Scientist: What surface of the target does the binder cover?

Colleague: The target is a nucleotidyltransferase domain-containing protein, possibly just one domain of it, and the site is a patch of helices, strands and loops with both hydrophobic and charged side chains. Every structure and outcome here comes from computation, and no affinity is measured.

Scientist: The target sequence is MGTWETIRKIYEKKREEREELRRRMIRKVLKALDRLSENVEFEEAVIFGSIVKPFCFTELSDVDVAFKGLERDKLFYAAAFLSDEIGRDVDVVELESIRFADRITREGLRWRRGSSC

The starting nanobody is DVQLVESGGGSVQAGGSLRLSCAASGKTDNIFAMGWFRQAPGKEREGVAAGFALTGELYYADSVKGRFTVSLDNAENTVYLQMNSLKPEDTALYYCAALVNLLDDPSPLYLRIYWGQGTQVTVSS

Backbone model:
């Protein structure tokens, strides 16, 4: 009962802490996209990857964001801005030029411009 | 993975010049852009200048246009920043950054940003 149960409880607590990290990070990314949109034009942004999958996001995970309508000369600024706001590595993907755009759009979390939240 | 090493920072009087360099090492085959950012005490990090590897396009912040020149040596995976006519307002920690396509195929762009540790530039009046 003692050591095995203690180890299991530690595992379950870490799993719950990671899920809270994931939810908190999603909120950070959405706020960062709101701020980015004040200075940079883009048509669409989709958060995807491990961050949108329950229990798949960890302290070591990158954040993935796909853009539509973001000009290439703004890619550097967008990646840098998001990384600073979020406090971790951000991968930036162009939706226009990729075969898996449908999967990303279907499975990802779409950012909404001018959201009521 | 990509590692970035800056050099060339230091102290100079207003009106002076400094040249920064940053070499990328590791998996550098797919560098899309390299550039410079800076952060002054109490301020947010801001972009300074960047060079795009495939197009050769160069971009500058309005505050440094005409004074700073960025150049990118694709063969050596090295970006330079020539800073002339320096002002006290240019005092900051200068970071090298590289935007790297993680995919070998140039379509799609799947870009990751990498940062150097920063090099201090101090401009005294």
């Amino acid at each position: 009962m003692g050591t095995w149960e203690t180890i299991r409880k530690i595992y379950e607590k870490k799993r719950e802490e990671r899920e809270e990290l994931r939810r908190r990070m999603i909120r950070k990314v959405l706020k960062a996209l709101d701020r980015l949109s004040e200075n940079v034009e883009f048509e669409e942004a989709v958060i995807f990857g491990s961050i949108v999958k329950p229990f798949c996001f960890t302290e070591l995970s990158d954040v993935d964001v796909a853009f539509k309508g973001l000009e290439r000369d703004k890619l550097f600024y967008a990646a840098a801005f998001l990384s600073d706001e979020i406090g971790r590595d951000v991968d930036v993907v162009e939706l226009e030029s990729i075969r898996f755009a449908d999967r990303i759009t279907r499975e990802g979390l779409r950012w909404r411009r001018g959201s009521s939240c | 993975d990509v590692q970035l090493v800056e050099s060339g920072g230091g102290s100079v009087q207003a009106g002076g010049s400094l040249r920064l360099s940053c070499a990328a090492s590791g998996k550098t085959d797919n560098i899309f852009a390299m550039g410079w950012f800076r952060q002054a005490p109490g301020k947010e990090r801001e972009g300074v200048a960047a060079g795009f590897a495939l197009t050769g396009e160069l971009y500058y912040a309005d505050s440094v246009k005409g004074r700073f020149t960025v150049s990118l040596d694709n063969a050596e995976n090295t970006v330079y920043l020539q800073m002339n006519s320096l002002k006290p307002e240019d005092t900051a920690l200068y970071y090298c950054a590289a935007l790297v396509n993680l995919l070998d195929d140039p379509s799609p762009l799947y870009l990751r940003i990498y940062w150097g540790q920063g090099t201090q530039v101090t401009v005294s009046s």

Numbering runs sequentially along each chain, without an antibody scheme. Call the best design so far the template. Round one changes the binder's CDR3 with Leu109Val and Leu111Ala. What do those leucines touch?

Colleague: The starting design has no reliable placement on the target, so its contacts are unknown. Shrinking both leucines is predicted to weaken binding, and the variant has no reliable placement either.

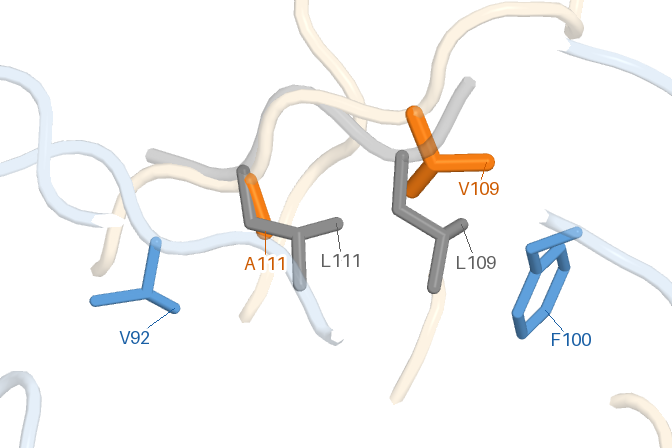
Leu109Val and Leu111Ala near target Val92 and Phe100, with the old binder overlaid on the new pose; old side chains are gray, new ones orange and target residues blue. Here and below, any dashes link polar atoms that lie close in one sampled model; the description keeps to bonds found in a majority of the models.

Scientist: What about enlarging one, with Leu111Phe?

Colleague: That is predicted to diminish binding. The ring adds hydrophobic surface, but the complex remains too uncertain to interpret.

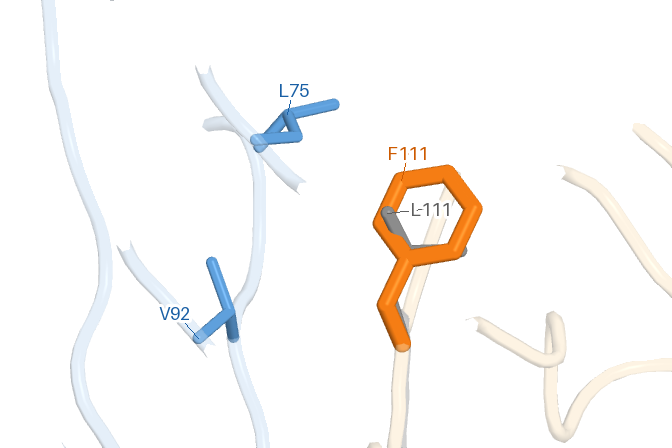
Leu111Phe with target Leu75 and Val92.

Scientist: Round three pairs Phe52Trp in CDR2 with Leu109Phe.

Colleague: With these bulkier side chains, the nanobody is predicted to bind more weakly. Neither has a dependable partner on the target.

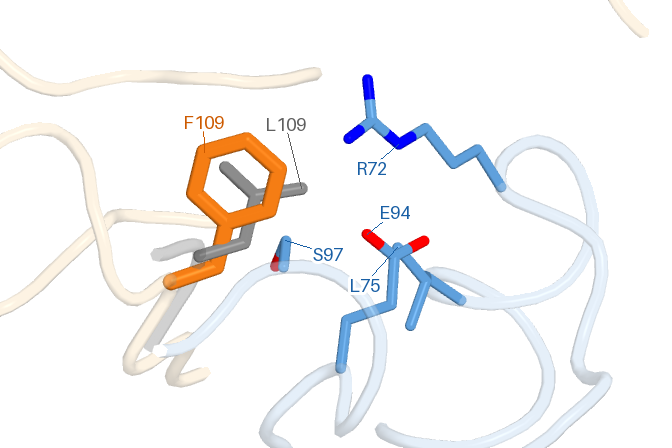
Leu109Phe with target Arg72, Leu75, Glu94 and Ser97.

Scientist: And Ala50Leu with Tyr59Phe, both in CDR2?

Colleague: One adds bulk and the other removes a hydroxyl. Together they are predicted to weaken binding, with no trustworthy geometry to say why.

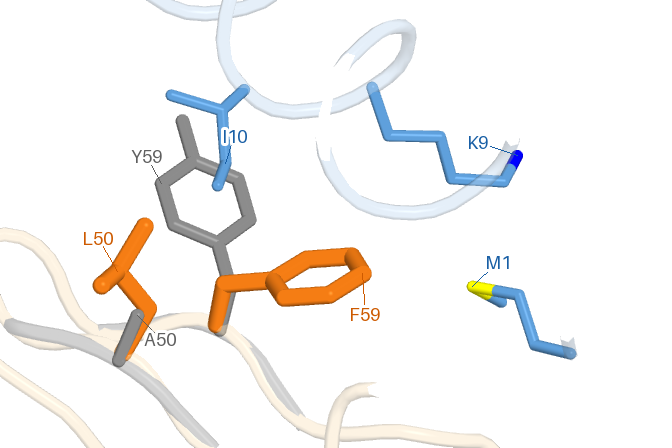
Tyr59Phe and Ala50Leu near target Met1, Lys9 and Ile10, with the old binder overlaid on the new pose.

Scientist: How do Leu109Ile and Tyr110Thr fare in CDR3?

Colleague: This pair is predicted to diminish binding. Both new residues branch near the backbone, and an aromatic ring is gone, but the docking is too doubtful to blame either change.

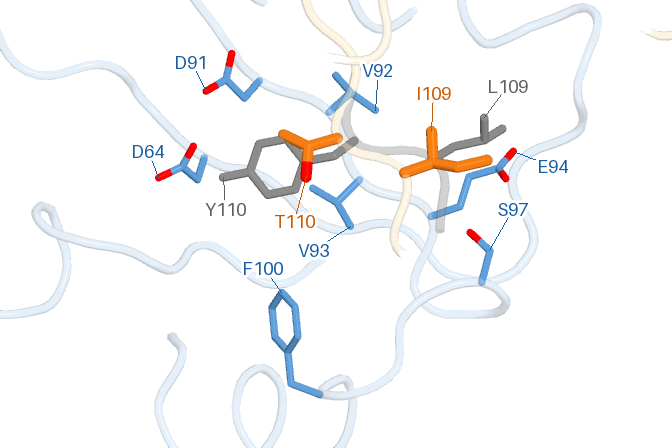
Tyr110Thr and Leu109Ile with target Asp64, Asp91, Val92, Val93, Glu94, Ser97 and Phe100.

Scientist: Round six is Arg112Tyr, in the same loop.

Colleague: Trading a positive charge for a ring is predicted to weaken binding. The nanobody still finds no convincing position.

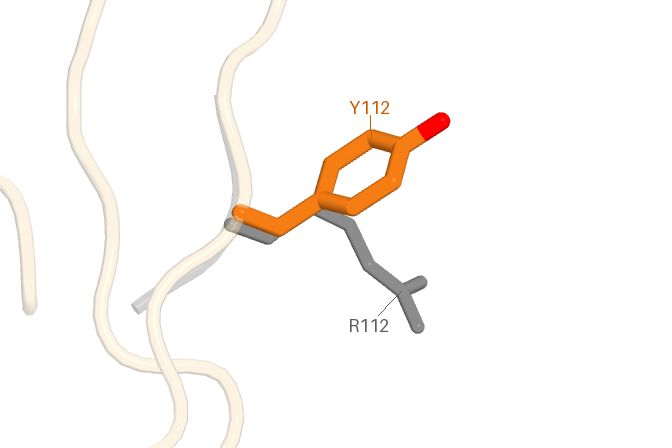
Arg112Tyr, with the old binder overlaid on the new pose and no target residue close enough to draw.

Scientist: What does a polar side chain do, as in Leu111Gln?

Colleague: The glutamine variant is predicted to bind more weakly, again without credible contacts.

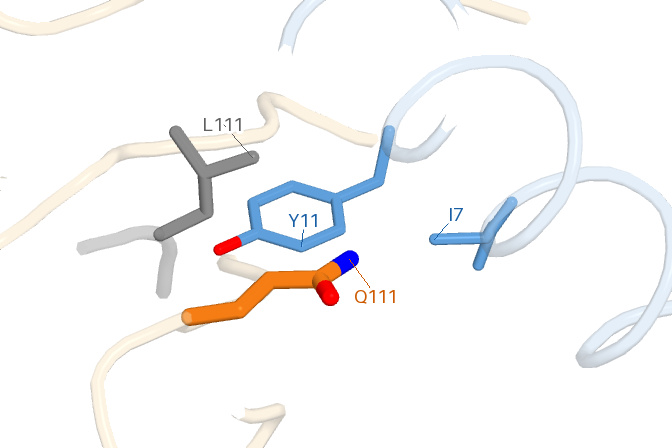
Leu111Gln near target Ile7 and Tyr11, with the old binder overlaid on the new pose.

Scientist: And Leu99Ile, near the start of CDR3?

Colleague: It only moves a branch point, yet it is predicted to diminish binding. The uncertain models offer no reason.

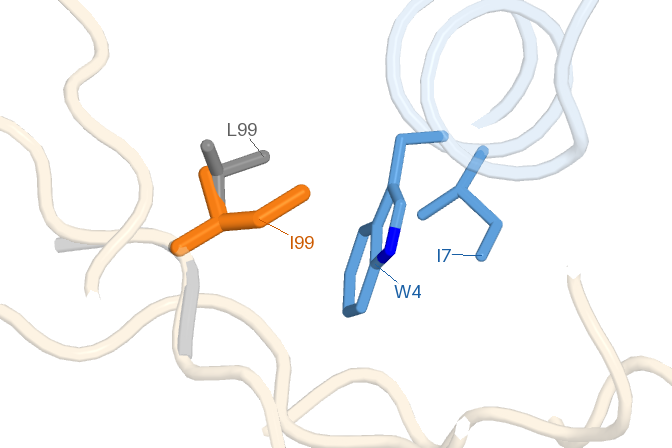
Leu99Ile near target Trp4 and Ile7, with the old binder overlaid on the new pose.

Scientist: Round nine introduces a charge with Leu111Lys.

Colleague: Lysine is predicted to weaken binding, and its surroundings are unresolved. Smaller, larger, polar and charged replacements have now all trailed this leucine.

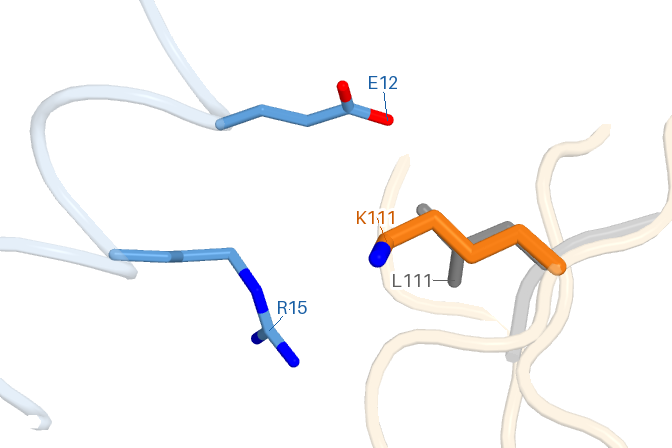
Leu111Lys near target Glu12 and Arg15, with the old binder overlaid on the new pose.

Scientist: What about Leu99Met with Leu109Gly?

Colleague: That design is predicted to bind more weakly, so the starting sequence remains the template. Both changes add flexibility, but these comparisons between poorly placed designs deserve caution.

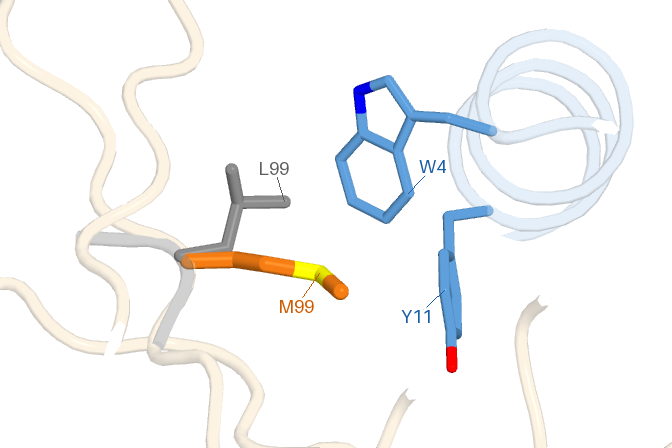
Leu99Met near target Trp4 and Tyr11, with the old binder overlaid on the new pose.

Scientist: Round eleven is Ser107Thr, also in CDR3.

Colleague: The serine's contacts are likewise unknown. Adding this methyl group is predicted to boost binding greatly, and the variant becomes the template. There is now a credible pose, in which Thr107 only grazes target Arg72 and Ser97. Such light contact doesn't explain the gain. Threonine may restrict the loop to a shape that suits the target, but that is an inference.

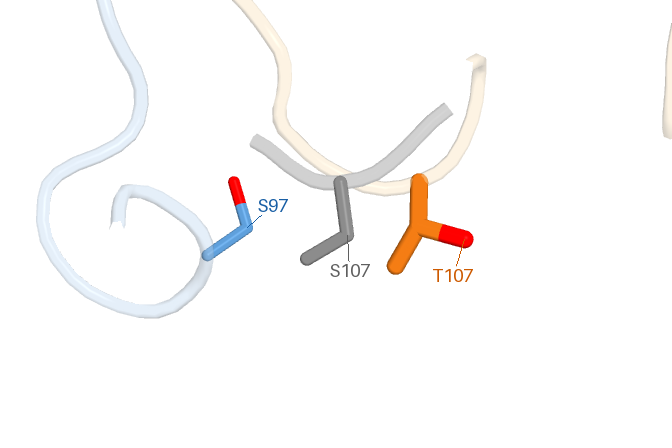
Ser107Thr with target Ser97.

Scientist: On that template, what do Phe32Met and Tyr59Asp do?

Colleague: Binder Phe32, in CDR1, rests against target Leu75, while binder Tyr59 lies against target Asp73 and hydrogen-bonds to it. Replacing both is predicted to weaken binding sharply, and the pose becomes unreliable. An aspartate could repel Asp73, and methionine may cover Leu75 less well than a ring, but the effects can't be separated.

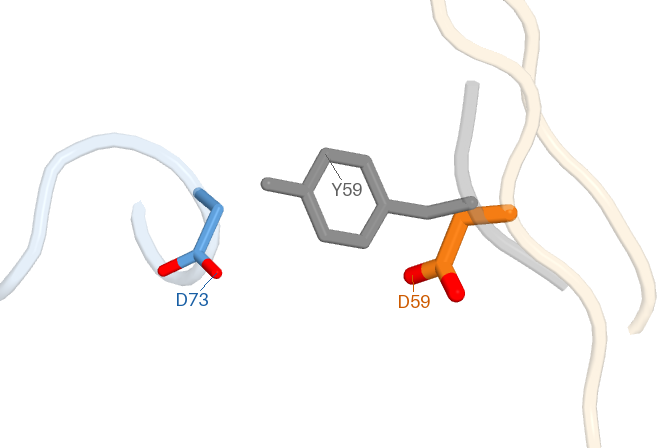
Tyr59Asp with target Asp73.

Scientist: And Phe32Arg with Leu99Ser?

Colleague: Phe32 touches target Leu75, and binder Leu99 sits against both Leu75 and Phe76. This variant is predicted to bind far more weakly, with no dependable placement. A charged residue and a small polar one probably make poor cover for that hydrophobic helix face.

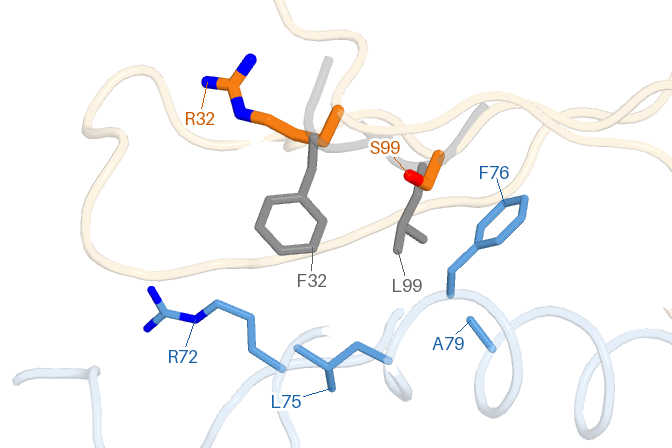
Leu99Ser and Phe32Arg with target Arg72, Leu75, Phe76 and Ala79.

Scientist: Round fourteen combines Pro108Ser and Ile113Leu in CDR3.

Colleague: Binder Pro108 leans on target Ile98, and binder Ile113 meets target Phe76, Ala79 and Ala80. The pair is predicted to strengthen binding and is carried into the template. Ser108 hydrogen-bonds to the backbone of target Ser97, and Leu113 keeps the isoleucine's partners, while binder Tyr59 no longer nestles against Asp73. The new hydrogen bond or a better leucine fit could be responsible, since neither change appears alone.

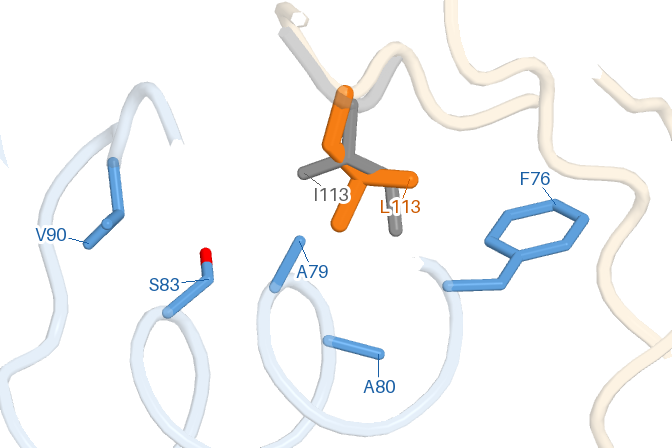
Ile113Leu with target Phe76, Ala79, Ala80, Ser83 and Val90.

Scientist: What happens with Phe32Ala and Leu111Pro?

Colleague: Phe32 still touches target Leu75. Binder Leu111 contacts Leu75 and Val92, and its backbone hydrogen-bonds to that of Val92, on a target strand. Changing both is predicted to diminish binding severely, and the placement loses its reliability. Alanine probably falls short of Leu75, while proline lacks a backbone NH and could disrupt the strand pairing. Either may account for the loss.

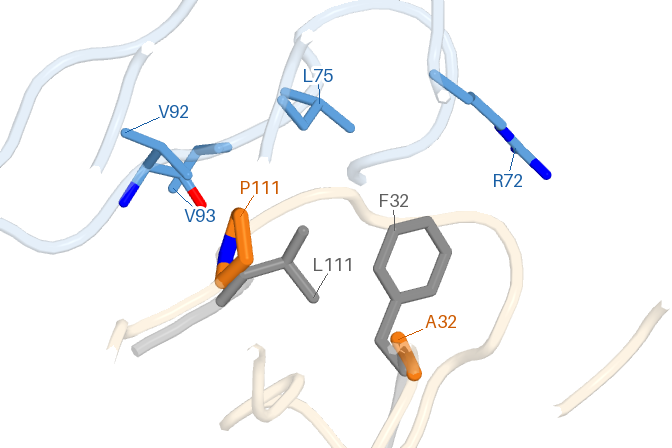
Leu111Pro and Phe32Ala with target Arg72, Leu75, Val92 and Val93, with the variant overlaid on the earlier design's pose.

Scientist: Which design is best overall?

Colleague: The template from round fourteen, carrying Ser107Thr, Pro108Ser and Ile113Leu. It has a confidently modelled interface and is predicted to bind far more tightly than the start.

Its sequence is DVQLVESGGGSVQAGGSLRLSCAASGKTDNIFAMGWFRQAPGKEREGVAAGFALTGELYYADSVKGRFTVSLDNAENTVYLQMNSLKPEDTALYYCAALVNLLDDPTSLYLRLYWGQGTQVTVSS

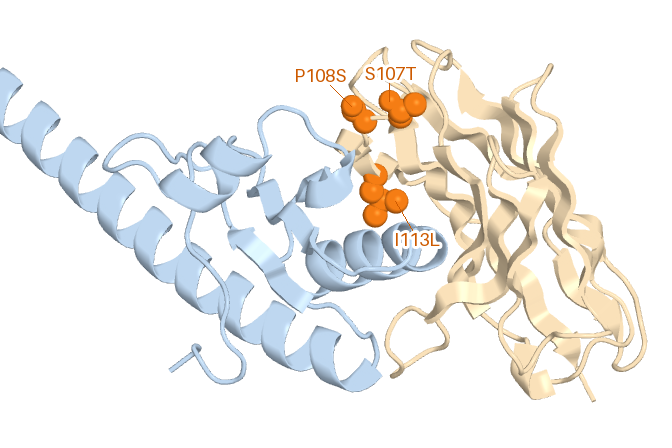
The whole final complex, with the target pale blue, the binder pale orange and side chains that differ from the start as orange spheres.

Scientist: So what does this target want from a binder?

Colleague: The predictions favor hydrophobic cover for the target helix bearing Leu75, Phe76, Ala79 and Ala80. Binder Phe32, Leu99, Leu111 and Leu113 supply it, helped by Ala33, Phe37, Ala50, Ala97 and Trp115.

They also favor CDR3 running along the target strand, with the backbones of binder Leu109 and Leu111 bonded to target Glu94 and Val92. Between them, binder Tyr110 sets its ring against target Phe48, Val93, Ile98 and Phe100 and hydrogen-bonds to Asp64. Positive side chains suit the acidic rim, where binder Arg112 forms salt bridges with target Asp62 and Asp91, and binder Arg45 with Asp84. In the loop, threonine is favored at binder position 107, as is serine at 108 together with leucine at 113.

Scientist: And what should a designer avoid?

Colleague: The predictions disfavor replacing binder Leu99, Leu111 or Arg112, though those single changes all come from uncertain poses. They also argue against losing the ring at 32, placing proline in the paired strand, or putting an acid opposite target Asp73, with the caveat that each of these appears only alongside another change.